Antibody Fv mutants against a Thermococcus nucleotidyltransferase

The target was a nucleotidyltransferase from Thermococcus, possibly a single domain of it. Its site was a helical surface where aromatic and aliphatic side chains lay among arginines and acidic residues.

Target sequence: MSRAKVRSFGFEELLGEILKEGLFWAALGRPSEVMPFLRGKLLSNGIGVEGGRREYLEYLLDDLERFYKRVSWSDEIDERHWKALRSFHRDIVSVISSERA

Starting Fv: VH: EVQLVQSGAEVKKPGSSVKVSCKASGYTFDSNYIHWVRQAPGQGLEWIGYIYIYSDITKYAQKFQGRVTLTSDKSTSTAYMELSSLRSEDTAVYYCARFDFSRLALDVWGQGTTVTVSS VL: DIQMTQSPSSLSASVGDRVTITCRASEHINNLLSWYQQKPGKVPKLLIYNANSLEEGVPSRFSGSGSGTDFTLTISSLQPEDVATYYCQHSKSPSLTFGQGTRLEIK

Numbering runs sequentially along each chain and follows no antibody scheme. Binder residues are marked heavy or light, and unmarked residues belong to the target. All structures and binding outcomes here were computed, and only experiments could confirm them. Each mutant was built on the incumbent, the best design up to that point.

Mutant 1. Heavy Y50->W replaced a CDR-H2 tyrosine that hydrogen-bonded to target D63. Following this mutation, the target was predicted to be bound far worse than by the incumbent, and the starting design stayed. The mutant could not be placed reliably on the target. Tryptophan lacks the hydroxyl that suited the carboxylate, and its larger ring may also have fitted poorly.

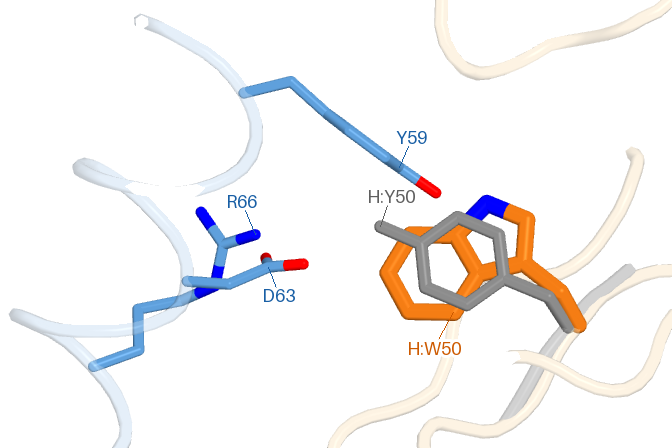
Heavy Y50->W, with the old side chain in gray, the new one in orange and target Y59, D63 and R66 in blue. Only one of the repeated predictions is pictured each time, with dashes for its possible hydrogen bonds; a bond that most other predictions lack is treated as absent in the text.

Mutant 2. Light N30->Y changed a CDR-L1 asparagine that only grazed target G52. Given this mutation, predicted binding rose, and the mutant became the incumbent. The tyrosine lay against both G51 and G52. Glycines leave the helix backbone exposed, and a broad ring probably covered that surface better than a short side chain could.

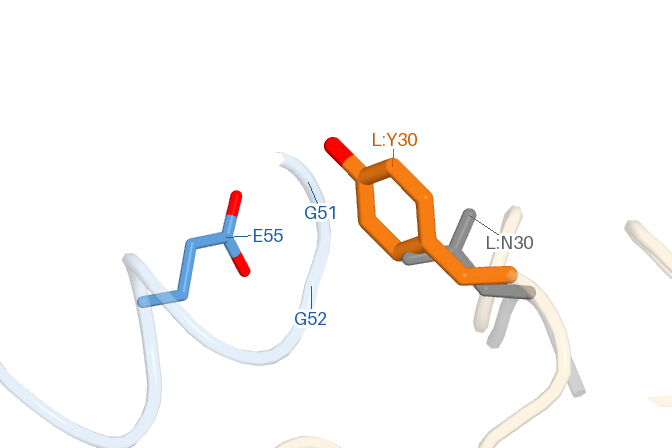
Light N30->Y beside target G51, G52 and E55.

Mutant 3. Light Y30->T exchanged the ring lying on target G51 and G52 for a small, branched side chain. With threonine introduced, modelled affinity fell, so the tyrosine was kept. Only a faint contact with G52 remained, and a hydrogen bond to S87 passed from heavy N32 to the backbone of heavy S31. The result supported the idea that covering the glycines mattered.

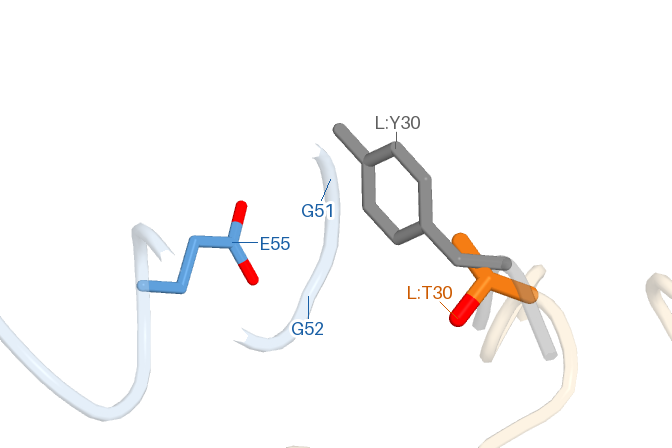
Light Y30->T beside target G51, G52 and E55.

Mutant 4. Heavy L104->D put an acid in place of a CDR-H3 leucine resting against target R53 and Y56. The prediction placed it far below the incumbent, and it was discarded. No dependable binding geometry emerged. Despite the nearby arginine, losing nonpolar contact and burying a carboxylate probably cost more than any charge attraction returned.

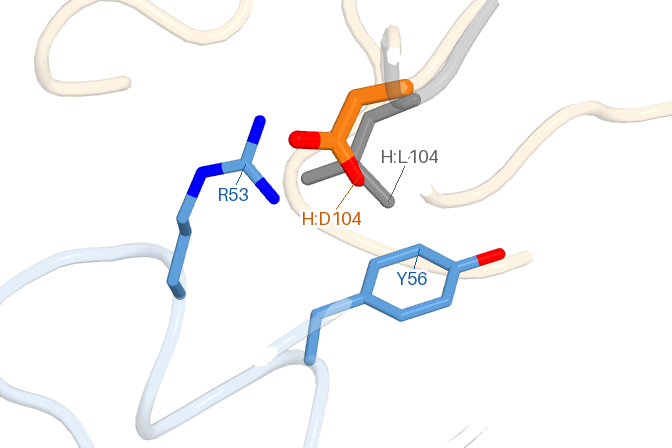
Heavy L104->D laid onto the earlier design's pose, with target R53 and Y56.

Mutant 5. Heavy F101->M altered a CDR-H3 residue that contacted target Y56, L60, D91 and V95. After this mutation, the target was expected to be bound better than by the incumbent, and methionine was carried forward. It kept Y56 and D91 but touched less of the patch. Elsewhere, heavy Y52 settled against D91 and heavy Y54 and heavy K74 engaged R80, while heavy S102 lost a backbone hydrogen bond to S98. The flexible, still nonpolar side chain may have let the rest of the heavy chain seat more closely.

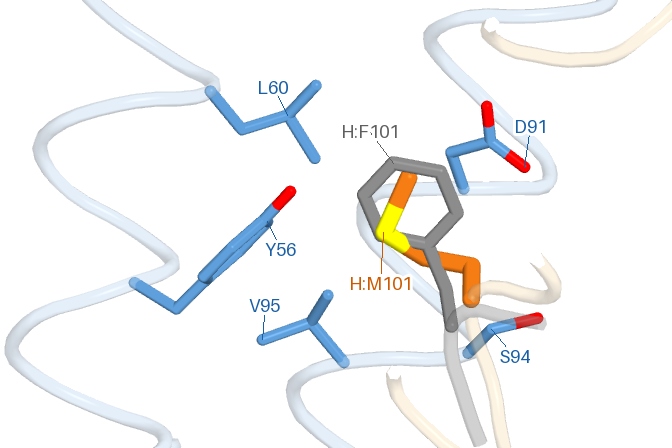
Heavy F101->M among target Y56, L60, D91, S94 and V95.

Mutant 6. Heavy S31->L changed a CDR-H1 serine in marginal contact with target S87, R90 and D91. Given leucine, computed binding rose, making this the new incumbent. The leucine itself only brushed S87 and R90, but neighboring heavy N32 gained hydrogen bonds to R90 and D91 and packed against the latter. The benefit therefore seemed indirect, perhaps arising from the position of the loop.

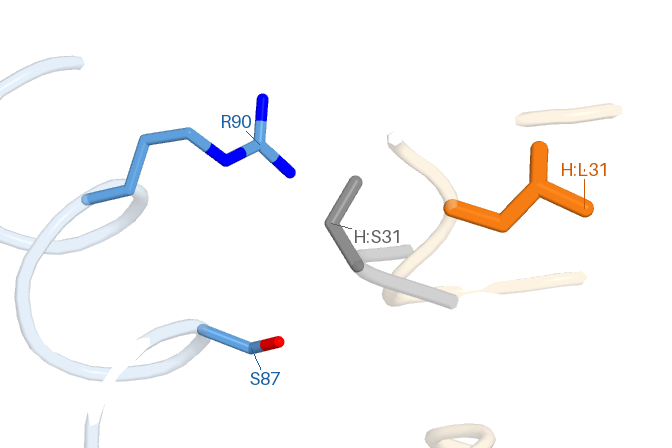
Heavy S31->L near target S87 and R90.

Mutant 7. Light L32->G removed a CDR-L1 side chain that sat against target G52. With glycine introduced, predicted affinity fell sharply, and the leucine stayed. The position no longer held any consistent contact, and heavy D73 lost its backbone hydrogen bond to R80. Glycine facing glycine probably left a gap, and it may also have loosened the loop.

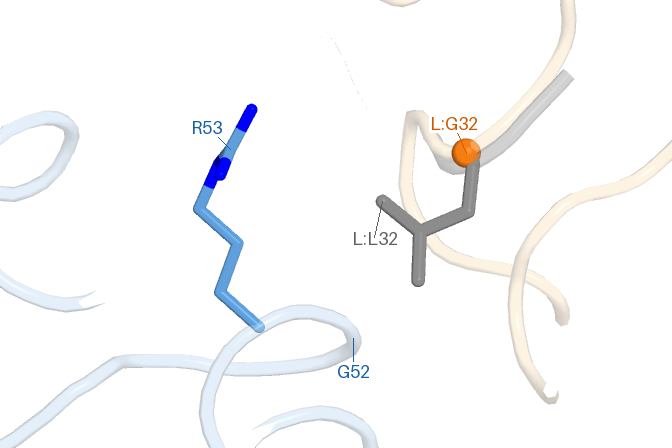
Light L32->G with target G52 and R53.

Mutant 8. Heavy I57->N replaced a CDR-H2 isoleucine nestled among target D63, R66, F67 and R70. The calculation put it far below the incumbent, which was retained. Asparagine hydrogen-bonded to R70 and the backbone of D63 and still touched R66, but it lost F67. Contacts with R80 and R90 were lost elsewhere. The new polar bonds apparently could not replace nonpolar packing against the phenyl ring and the arginine stems.

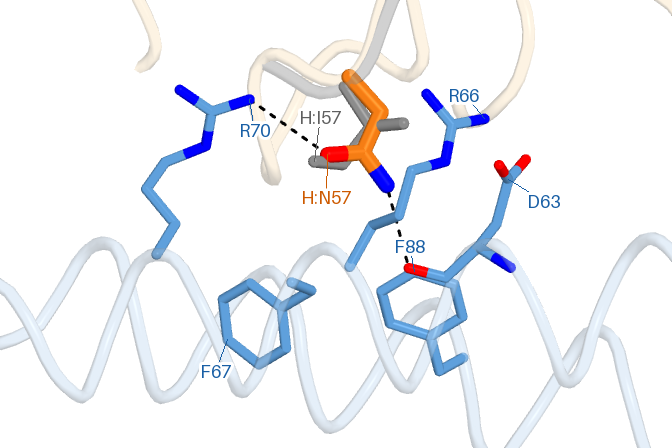
Heavy I57->N among target D63, R66, F67, R70 and F88.

Mutant 9. Heavy Y50->D substituted an acid for the tyrosine bonded to target D63. Following this mutation, the target was predicted to be bound much more weakly, and the incumbent stood. Aspartate made no lasting contact, while heavy K59 and heavy K74 came close to the like charges of R66 and R80, respectively. The side chain was probably too short to fill the space, and its charge ill suited to D63.

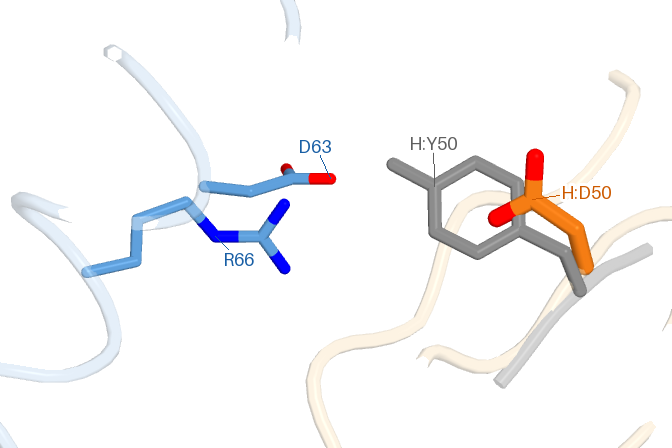
Heavy Y50->D with target D63 and R66.

Mutant 10. Heavy S102->D changed a CDR-H3 serine linked to target R53 by a backbone hydrogen bond. Given aspartate, modelled binding dropped steeply, so serine was kept. The binder shifted on the target, the aspartate found no stable partner, and heavy-chain contacts with R90 and D91 were lost. The loop may have been unable to house a larger, charged group in its original position.

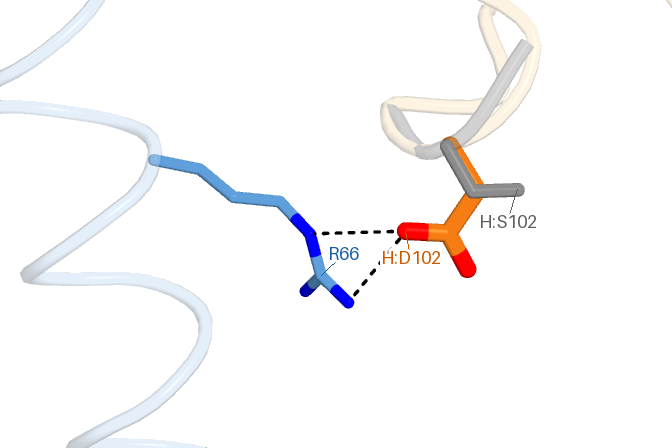
Heavy S102->D with target R66, the old binder laid onto the new pose.

Mutant 11. Heavy L31->Y enlarged the CDR-H1 leucine that skimmed target S87 and R90. With tyrosine introduced, computed affinity fell a long way, and leucine remained. The new residue packed against K83, A84 and S87 and made backbone hydrogen bonds to S87 and R90. However, R90 lost its salt bridge with heavy D30 and its hydrogen bond with heavy N32. The ring seemed to have won its contacts at the expense of more valuable ones next door.

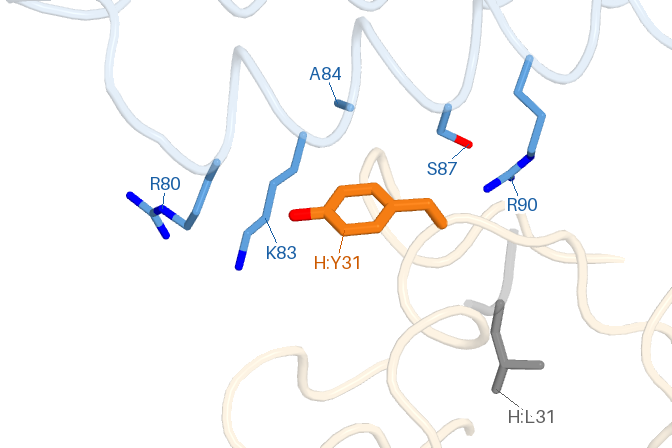
Heavy L31->Y with target R80, K83, A84, S87 and R90, the old binder laid onto the new pose.

Mutant 12. Heavy Y54->S shortened a CDR-H2 residue that lay across target R80, K83 and A84 and had a backbone hydrogen bond to R80. The prediction placed it below the incumbent, and it was not adopted. Serine kept A84 and hydrogen-bonded to S87 but gave up R80 and K83, and heavy D56 and heavy S72 also lost their bonds to R80. The ring had probably helped hold that arginine among its partners.

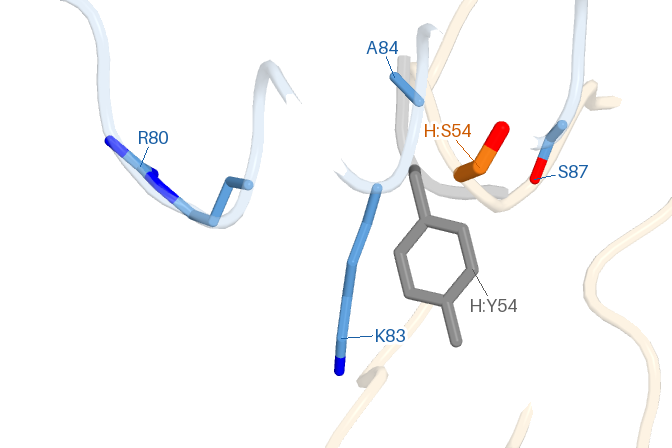
Heavy Y54->S beside target R80, K83, A84 and S87.

Mutant 13. Light L32->F put an aromatic ring where leucine met target G52. After this mutation, the target was expected to be bound far worse than by the incumbent, which stayed. Phenylalanine reached both G52 and R53, but heavy D30 and heavy N32 lost contacts with R90, and heavy S55 came away from F88. Extra bulk at this end of the interface may have disturbed the seating of the heavy chain.

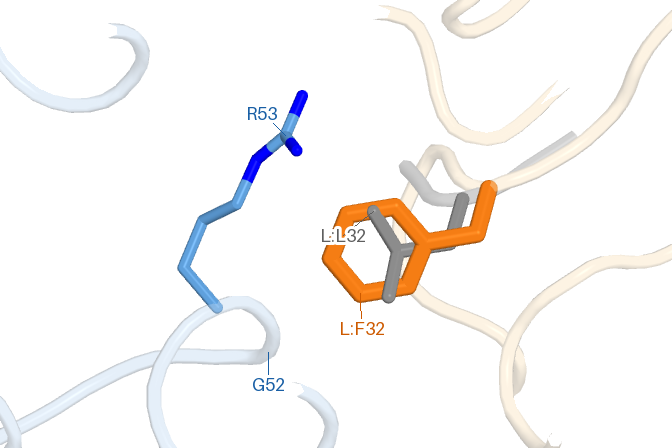
Light L32->F with target G52 and R53.

Mutant 14. Heavy Y50->I swapped the tyrosine bonded to target D63 for a branched aliphatic residue. Given isoleucine, predicted binding dropped greatly, and the mutant was set aside. The modelled complex was too uncertain for contacts to be read. Tryptophan, aspartate and isoleucine all lack the phenolic hydroxyl, which suggested that this position needed both the shape of tyrosine and its bond to D63.

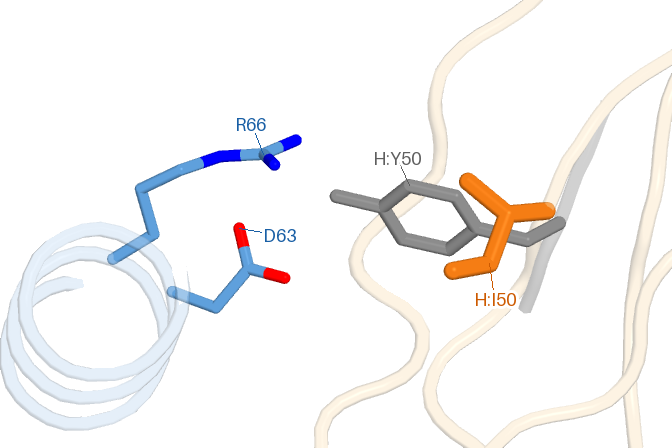
Heavy Y50->I laid onto the earlier design's pose, with target D63 and R66.

Mutant 15. Heavy N32->Y replaced the CDR-H1 asparagine that hydrogen-bonded to target R90 and D91. With tyrosine introduced, expected affinity fell, so asparagine was retained. The tyrosine bonded only to R90, and the salt bridge from heavy D30 to R90 disappeared, although heavy L31 and heavy M101 gained some packing. A compact amide, able to donate and accept hydrogen bonds, probably suited the adjacent opposite charges better.

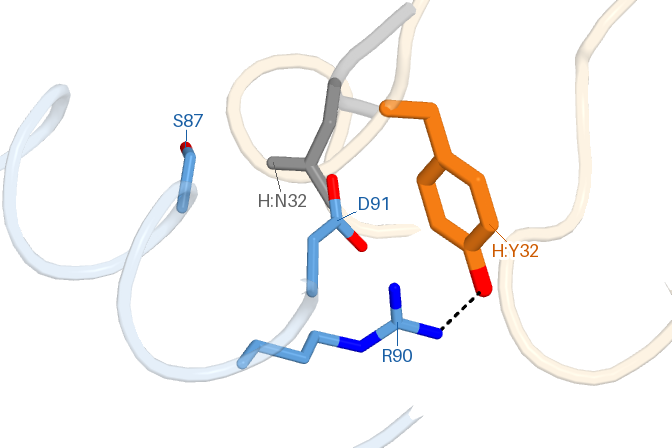
Heavy N32->Y near target S87, R90 and D91.

Mutant 16. Heavy S55->G removed a small CDR-H2 side chain tucked against target F67 and F88. The calculation put it below the incumbent, and serine stayed. Glycine made only glancing contact with F67, R70 and A84, and heavy D73 lost its backbone hydrogen bond to R80. Small as it was, the serine appeared to fill useful space beside the aromatic rings.

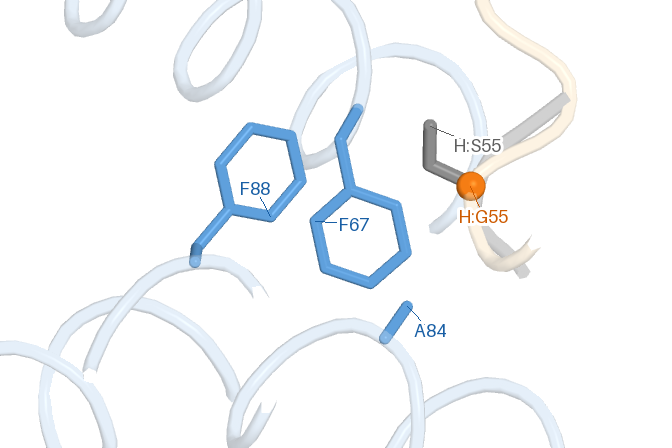
Heavy S55->G with target F67, A84 and F88.

Mutant 17. Heavy I53->Y changed a CDR-H2 residue whose contact was a backbone hydrogen bond to target R80. Following this mutation, the target was predicted to be bound about as well as by the incumbent, which was kept. The tyrosine had no persistent contact. Heavy F29 gained contacts with R86 and R90 and heavy L31 with R90, while heavy D30 lost its salt bridge and heavy Y54 its bond to R80. These gains and losses may have cancelled out.

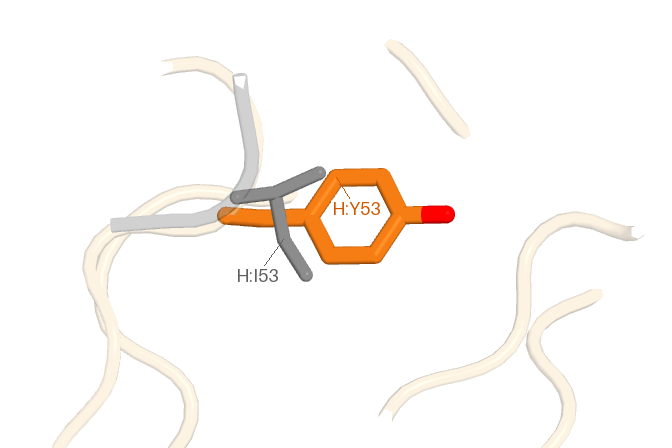
Heavy I53->Y, with no target residue close enough to be drawn.

The best design overall was mutant 6, which carried light N30->Y/heavy F101->M/heavy S31->L. It was predicted to bind far better than the starting Fv, and its interface was modelled with confidence.

Final Fv: VH: EVQLVQSGAEVKKPGSSVKVSCKASGYTFDLNYIHWVRQAPGQGLEWIGYIYIYSDITKYAQKFQGRVTLTSDKSTSTAYMELSSLRSEDTAVYYCARFDMSRLALDVWGQGTTVTVSS VL: DIQMTQSPSSLSASVGDRVTITCRASEHIYNLLSWYQQKPGKVPKLLIYNANSLEEGVPSRFSGSGSGTDFTLTISSLQPEDVATYYCQHSKSPSLTFGQGTRLEIK

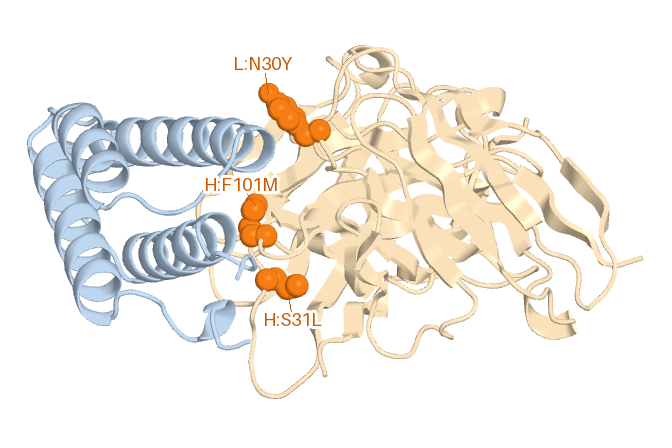
The whole final complex, with the target in pale blue, the binder in pale orange and the side chains that differ from the start as orange spheres.

Against this target, the predictions favored an interface carried mainly by the heavy chain. In CDR-H2, they preferred heavy Y50 for its hydroxyl at D63, nonpolar heavy I57 and small heavy S55 beside F67, and the ring of heavy Y54 across R80, K83 and A84. In CDR-H1, they favored the amide of heavy N32 bridging R90 and D91, apparently helped by heavy L31 and by the salt bridge from heavy D30 to R90. In CDR-H3, flexible heavy M101 and aliphatic heavy L104 suited the surface around Y56, with small, neutral heavy S102 at R53. Heavy Y33, heavy Y52, heavy F99 and light P94 also packed against the site, but were not varied.

On the light chain, the predictions favored covering G51 and G52 with the ring of light Y30, which also hydrogen-bonded to E55 in the final model, and with light L32, which did far better than either glycine or phenylalanine. They argued against acids at heavy positions 50, 102 and 104, against trimming side chains that already packed well, and against trading nonpolar packing for hydrogen bonds. They also disfavored added bulk that came at the cost of the existing network around R90 and D91.